# Side-chain replacements in a minibinder against an L,D-transpeptidase domain

The target was an L,D-TPase catalytic domain-containing protein from Verrucomicrobiota.

Target sequence: MIDAALQKLRETCNRLDIRPTPNVILVSTADQRAAVLQNGPNYAPAELFTISTSRFGIGQKQGSRKTPTGLHRIAEKFGDDLPSGAIFKGRKVIGQITPKNPNAEIAHRILWLDGLEDGLNKGGNVDSHDRYIYIHGIGDESTLGQPASQGCIHMAAHDLIPLCDKLSVGSLVLIGQFQLPHRAALD

Starting binder: MATDEDFERFMDEANRLRKEGTPAAREAILRIVRDFERQHGEGQLLELANRETGEFEELIEEARR

This is the structural model for those sequences.
Amino acid sequence: MIDAALQKLRETCNRLDIRPTPNVILVSTADQRAAVLQNGPNYAPAELFTISTSRFGIGQKQGSRKTPTGLHRIAEKFGDDLPSGAIFKGRKVIGQITPKNPNAEIAHRILWLDGLEDGLNKGGNVDSHDRYIYIHGIGDESTLGQPASQGCIHMAAHDLIPLCDKLSVGSLVLIGQFQLPHRAALD
Amino acid sequence: MATDEDFERFMDEANRLRKEGTPAAREAILRIVRDFERQHGEGQLLELANRETGEFEELIEEARR
């Protein structure tokens, strides 16, 4: 199962003349999980994380509130130097999660994605970067594991913050409906 | 009430104008916003837009520059 997603990544990279990056994220909208793979091009070991993608399903168009598919890269990161709990409006910090105000739509970290596939997630009205598609944290993490966003990819702070420390701008992110293995056998 | 299809058509036109980038195009964005709200009701664009990312607010802010 992970091999099928990796084959898709490699085929797409070859078609686009893009070299796979040392670390990559494979986002499964079908499983509501992401696999983070290291030490490319062999990509072992892998870690699995619970995520949430759009409650409206997959889709590429501006205004659809759907999660776009295909190959992306991390274009920019926000929040790296901040403690956990930063509350964002767009890409600006506007506050901090506290016990009295524990909720935030965007929290902790933002990984702003840039599509790499012309006509699918790049250009025109299908540009994921112009759509502000992020991987980001949230205040109320009870929705993780089920489609609940309006297009972005949600991650728990516990997973996202260390992940942001590992990932460079430019790291590849493949979003699709492929299945990921259960917890075992990622070696 | 506006539909998701109404909003998608609005965003297609708004995005085309945004990428054109001229002062006239920016004024046109503000005009189609007013026309949409006149036709479908005040606040309908905010209801249908991705509020989490602020895509509508970003569009308006850019058009007013």

All structures and binding effects described here were computed and would need experiments to confirm them.

## Binder helices 1 and 4 and the interface loop

The E55→L change, in helix 4, was predicted to hurt binding severely relative to the starting binder, which served as the first baseline. E55 had formed a hydrogen bond with target Q62, and the variant could not be placed on the target with confidence. Leucine cannot hydrogen-bond through its side chain, which suggested that this site favors a polar group.

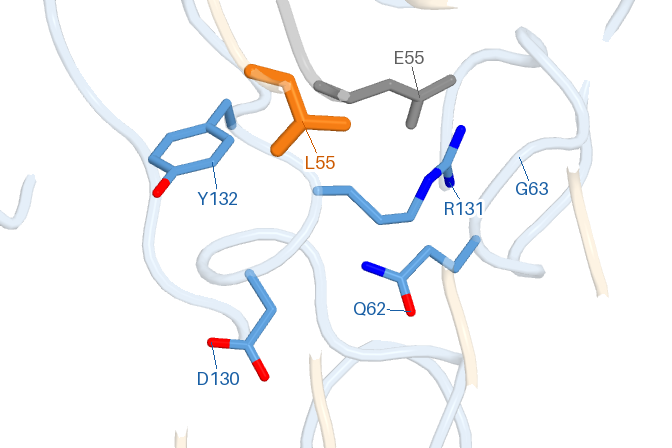
The E55→L replacement near target Q62, G63, R131 and Y132, with the old side chain in gray, the new one in orange and target residues in blue. Each close-up shows one of several predicted models, with close polar atoms joined by dashes; some don't hold up in repeat predictions, and the text doesn't count them.

It seemed from the prediction that M11→A + N15→R, placed in helix 1 of the baseline, was unfavorable to binding. M11 had packed against target Q62 and G63, N15 had hydrogen-bonded to the backbone of target G124, and no reliable arrangement emerged without them. Alanine gives up most of methionine's packing surface, while arginine adds length and charge, so either could have been responsible.

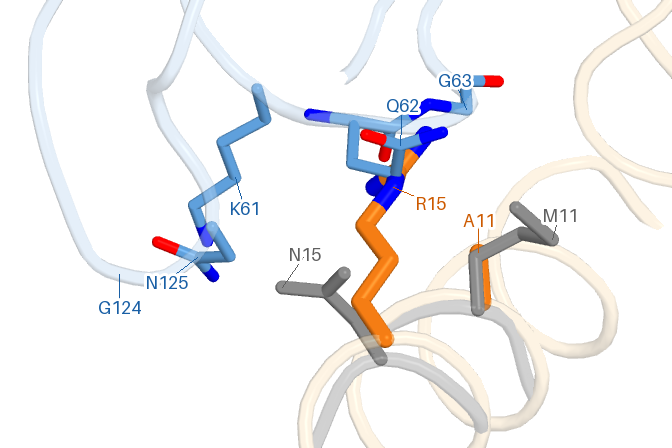
M11→A + N15→R, overlaid on the earlier design's pose, near target Q62, G63, G124 and N125.

In the E52→H + T53→Q variant, predicted recognition of the target was far poorer than in the baseline. In the loop preceding helix 4, E52 had lain against target I106, H136 and H154 and hydrogen-bonded to both histidines, while T53 rested on target Y132. The variant's position was uncertain. A carboxylate is a good partner for histidine, so its loss was a plausible cause, although the longer side chain at 53 may also have contributed.

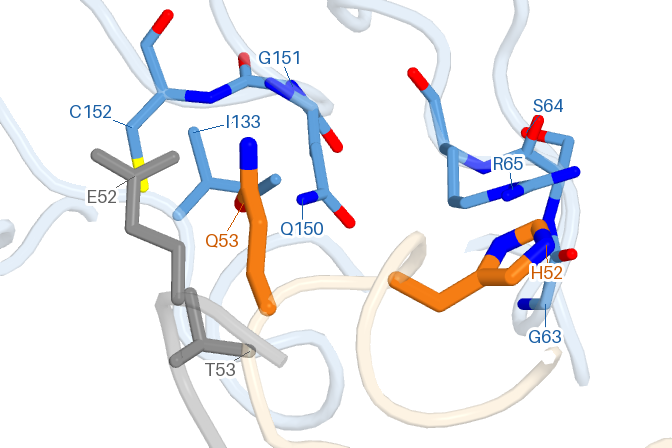
E52→H + T53→Q, overlaid on the earlier design's pose, near target R65, Q150, G151 and C152.

The binder bearing F7→N was predicted to underperform the baseline by a wide margin. F7, in helix 1, had covered target G63, and the variant found no dependable binding mode. Glycine leaves its backbone open to a flat ring, and a small polar amide probably could not provide the same cover.

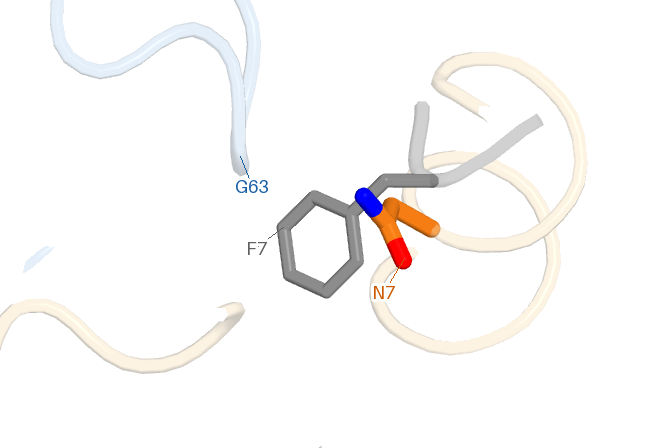
F7→N beside target G63.

The D12→T + N15→Q change, also in helix 1, helped predicted binding, and this design became the baseline. T12 kept the hydrogen bond that aspartate had made to target N125 and also packed against that residue, as suits a side chain with both a hydroxyl and a methyl group. Q15 exchanged the bond to the target G124 backbone for hydrogen bonding and packing with target D130. The gain could not be assigned to either replacement alone.

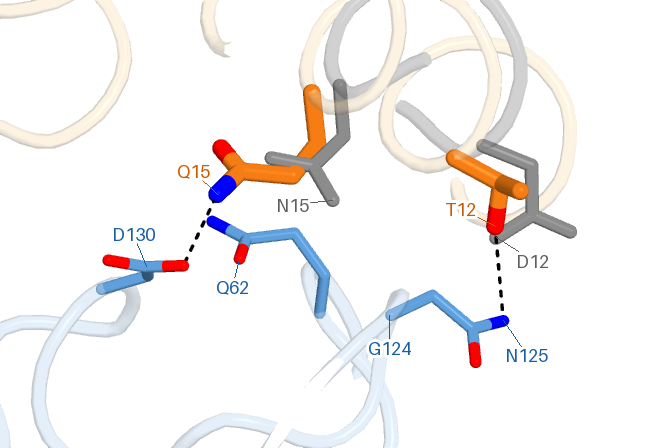
D12→T + N15→Q with target Q62, G124, N125 and D130.

## The loop and its neighbors across the interface

When introduced into the baseline, E8→S + N50→H + R51→A appeared strongly unfavorable to computed binding. E8, in helix 1, had packed against target S64. In the loop, N50 had touched target Q150 and hydrogen-bonded to its backbone, while R51 bonded to Q150 through its own backbone. No trustworthy complex was obtained. Since alanine retains the same backbone groups, the replacements at 8 and 50 were the more obvious suspects, although none was tested separately.

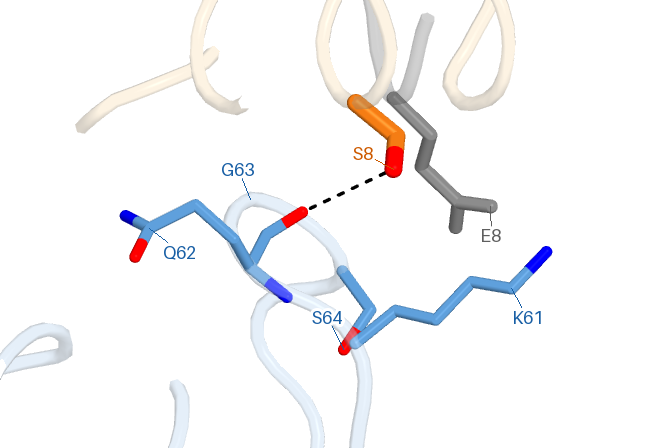
E8→S near target K61, Q62, G63 and S64.

In the E8→A + N50→M + E52→M variant, modelled recognition was much weaker than in the baseline. The binding mode was again unresolved. Besides shortening the side chain that met target S64, these replacements removed the polar groups with which N50 and E52 could bond to the target Q150 backbone, and E52 to target H136 and H154. Methionine probably made a poor substitute at a site so rich in hydrogen-bonding partners.

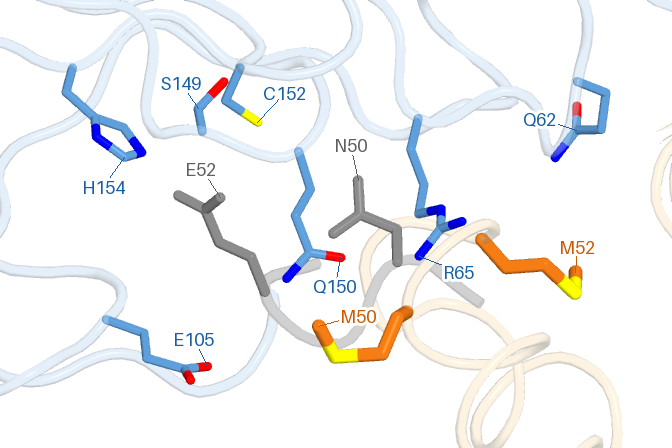
N50→M + E52→M, overlaid on the earlier design's pose, near target R65, Q150, C152 and H154.

The binder bearing E55→D outperformed the baseline in the prediction and took its place. In the outgoing baseline, E55 had packed against target Y132 but no longer bonded to target Q62; D55 did both. Elsewhere, N50 gained contact with target R65, E52 with target C152, and E58 hydrogen-bonded to target Y132. Packing of Q15 on target D130 and a backbone bond from L48 to target R65 were lost. Together with the leucine result, this suggested that position 55 suits a carboxylate, best held on a short side chain.

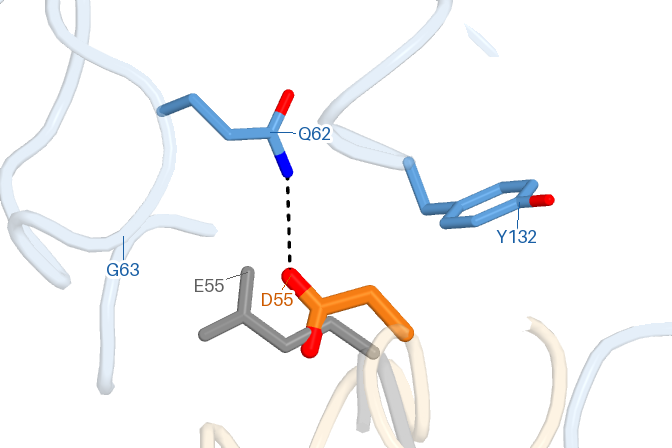
E55→D with target Q62, G63 and Y132.

The Q15→N + Q39→R + R51→P change was computed to help binding, and all three replacements were carried forward. Q15 had by then been resting against target Q62, whereas the restored asparagine hydrogen-bonded to Q62 and packed on target D130. R51 had only grazed target E105 and Q150, but P51 sat against Q150 and may have stiffened the loop. Position 39, in helix 2, made no lasting target contact with either side chain. E8 shifted from target S64 to Q62 and N125, hydrogen-bonding to the latter, while D4 lost its salt bridge to target R65 and M11 moved off target G63. The individual contributions remained unresolved.

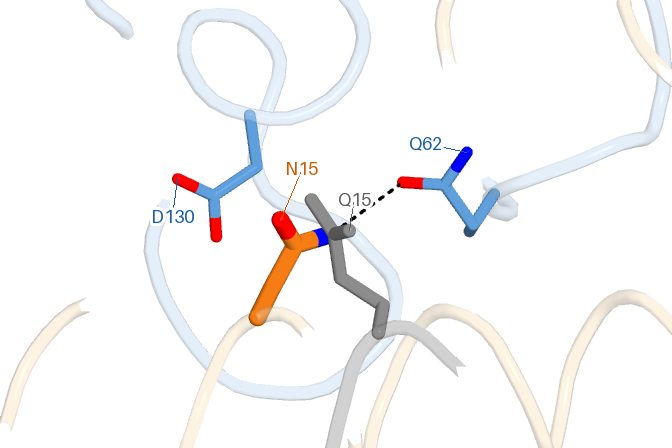
Q15→N with target Q62 and D130.

## Binder helices 3 and 4 beside the target's basic residues

It seemed that L48→M, placed in helix 3 of the baseline, was inconsequential for predicted binding, and it was not retained. L48, whose backbone was again hydrogen-bonded to target R65, gave way to a methionine that only brushed that residue. The bond from D55 to target Q62 also disappeared. The similar hydrophobic character of leucine and methionine may explain the tolerance.

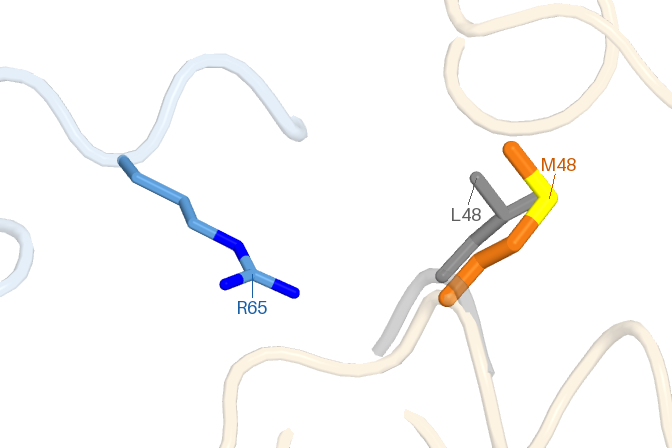
L48→M beside target R65.

In the E58→D variant, recognition of the target was predicted to be far poorer than in the baseline. Aspartate at this helix 4 position preserved the salt bridge to target R91 but lost glutamate's packing on target Y132. E52 gained packing on target H136, but T12 drew away from target N125, and both N15 and D55 lost their bonds to target Q62. Charge alone was apparently insufficient: the extra methylene of glutamate may let it reach the arginine while lying against the tyrosine.

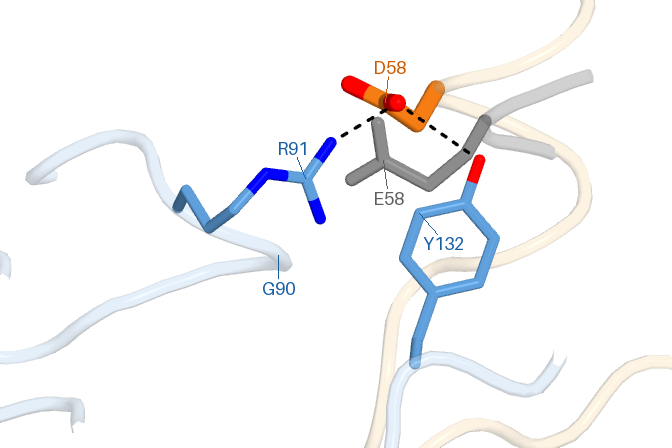
E58→D with target G90, R91 and Y132.

The binder bearing E57→Y fell far short of the baseline in computed binding. E57, also in helix 4, had formed a salt bridge with target K89, whereas the uncharged tyrosine found no stable partner on the target. The bond from N15 to target Q62 was lost as well. An acid probably suits the nearby lysine better than a bulky ring does.

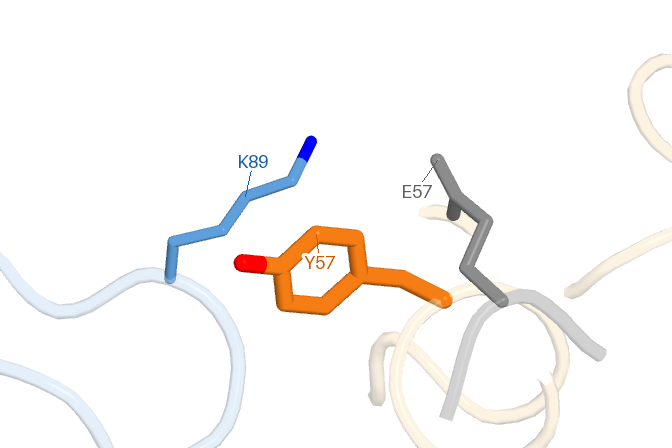
E57→Y beside target K89.

## Binder helices 2 and 3

The V33→A + L48→M change was neutral for predicted binding and was not kept. Position 33, in helix 2, had no persistent target contact before or after, and M48 again only skimmed target R65. Both the bond from D55 to target Q62 and the salt bridge from E57 to target K89 were absent. The loss of that bridge therefore did not by itself explain the large penalty for tyrosine at 57.

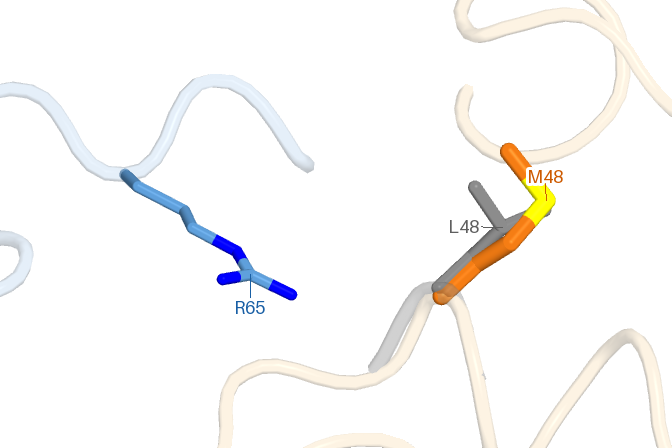
L48→M, from the V33→A + L48→M design, beside target R65.

Placed in the baseline, E47→K + L48→M appeared to matter little for modelled binding, so the baseline stood. Position 47, in helix 3, made only marginal contact with target R65 as either residue, which probably explained why reversing its charge was tolerated. Here M48 kept the backbone bond to target R65, showing that the bond did not require leucine in the model. D55 again lost its bond to target Q62.

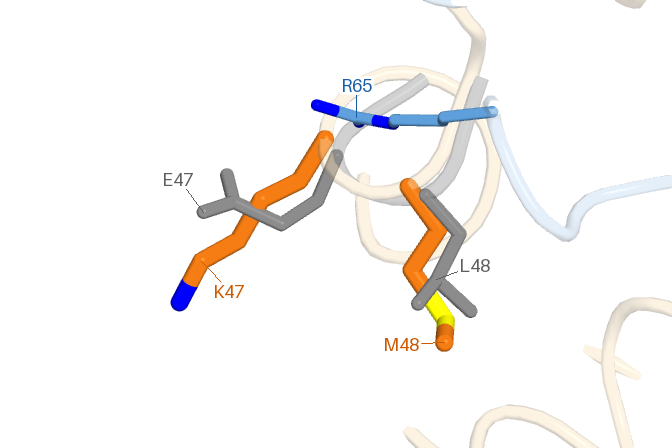
E47→K + L48→M beside target R65.

In the H40→F + E47→K + L48→M variant, predicted recognition was about equal to that of the baseline, which was left unchanged. Neither histidine nor phenylalanine at 40, in helix 2, engaged the target steadily. K47 remained peripheral, M48 held the backbone bond to target R65, and the bond from D55 to target Q62 was missing. That bond was absent from every M48 design without an evident cost, so it was unlikely to be the whole advantage of aspartate at 55.

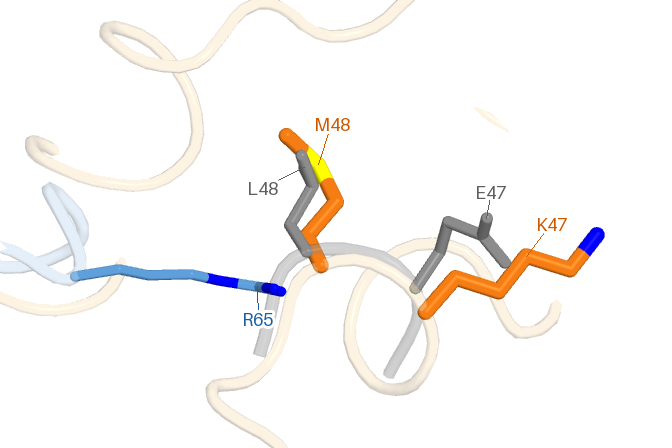
E47→K + L48→M, from the design that also carried H40→F, beside target R65.

## The complex and the target's preferences

The best design overall carried D12→T + Q39→R + R51→P + E55→D, with position 15 back at its original asparagine. It was predicted to bind far better than the starting binder, through a confidently modelled interface.

Final binder: MATDEDFERFMTEANRLRKEGTPAAREAILRIVRDFERRHGEGQLLELANPETGDFEELIEEARR

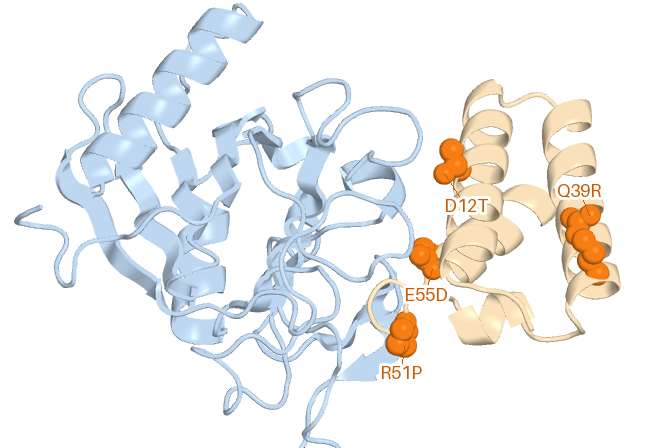
The whole final complex, with the target in pale blue, the binder in pale orange and the side chains that differ from the start as orange spheres.

Along binder helix 1, the predictions favored an aromatic ring at 7 over target G63 and, less certainly, a long hydrophobic side chain at 11 against target Q62. E8, T12 and a neutral amide at 15 suited the polar surface formed by target Q62, G124, N125 and D130. R18 and K19, which were never varied, paired with target D130, and K19 also with D127.

In the loop, the favored arrangement had N50 and P51 at target Q150, the E52 carboxylate at target H136 and H154, and T53 on target Y132, although this evidence came from combined replacements. Helix 4 was predicted to need acids of the appropriate length: aspartate at 55 near target Q62 and Y132, and glutamate at 58 spanning target R91 and Y132. Glutamates at 57 and 61 complemented target K89 and K92, while the binder's own R65 lay near the like-charged K92, an untested possible repulsion.

The predictions argued against leucine at 55, tyrosine at 57, aspartate at 58, asparagine at 7, and combinations that removed E8, N50 or E52. The replacements tried at binder positions 33, 40, 47 and 48 were tolerated but offered no predicted gain.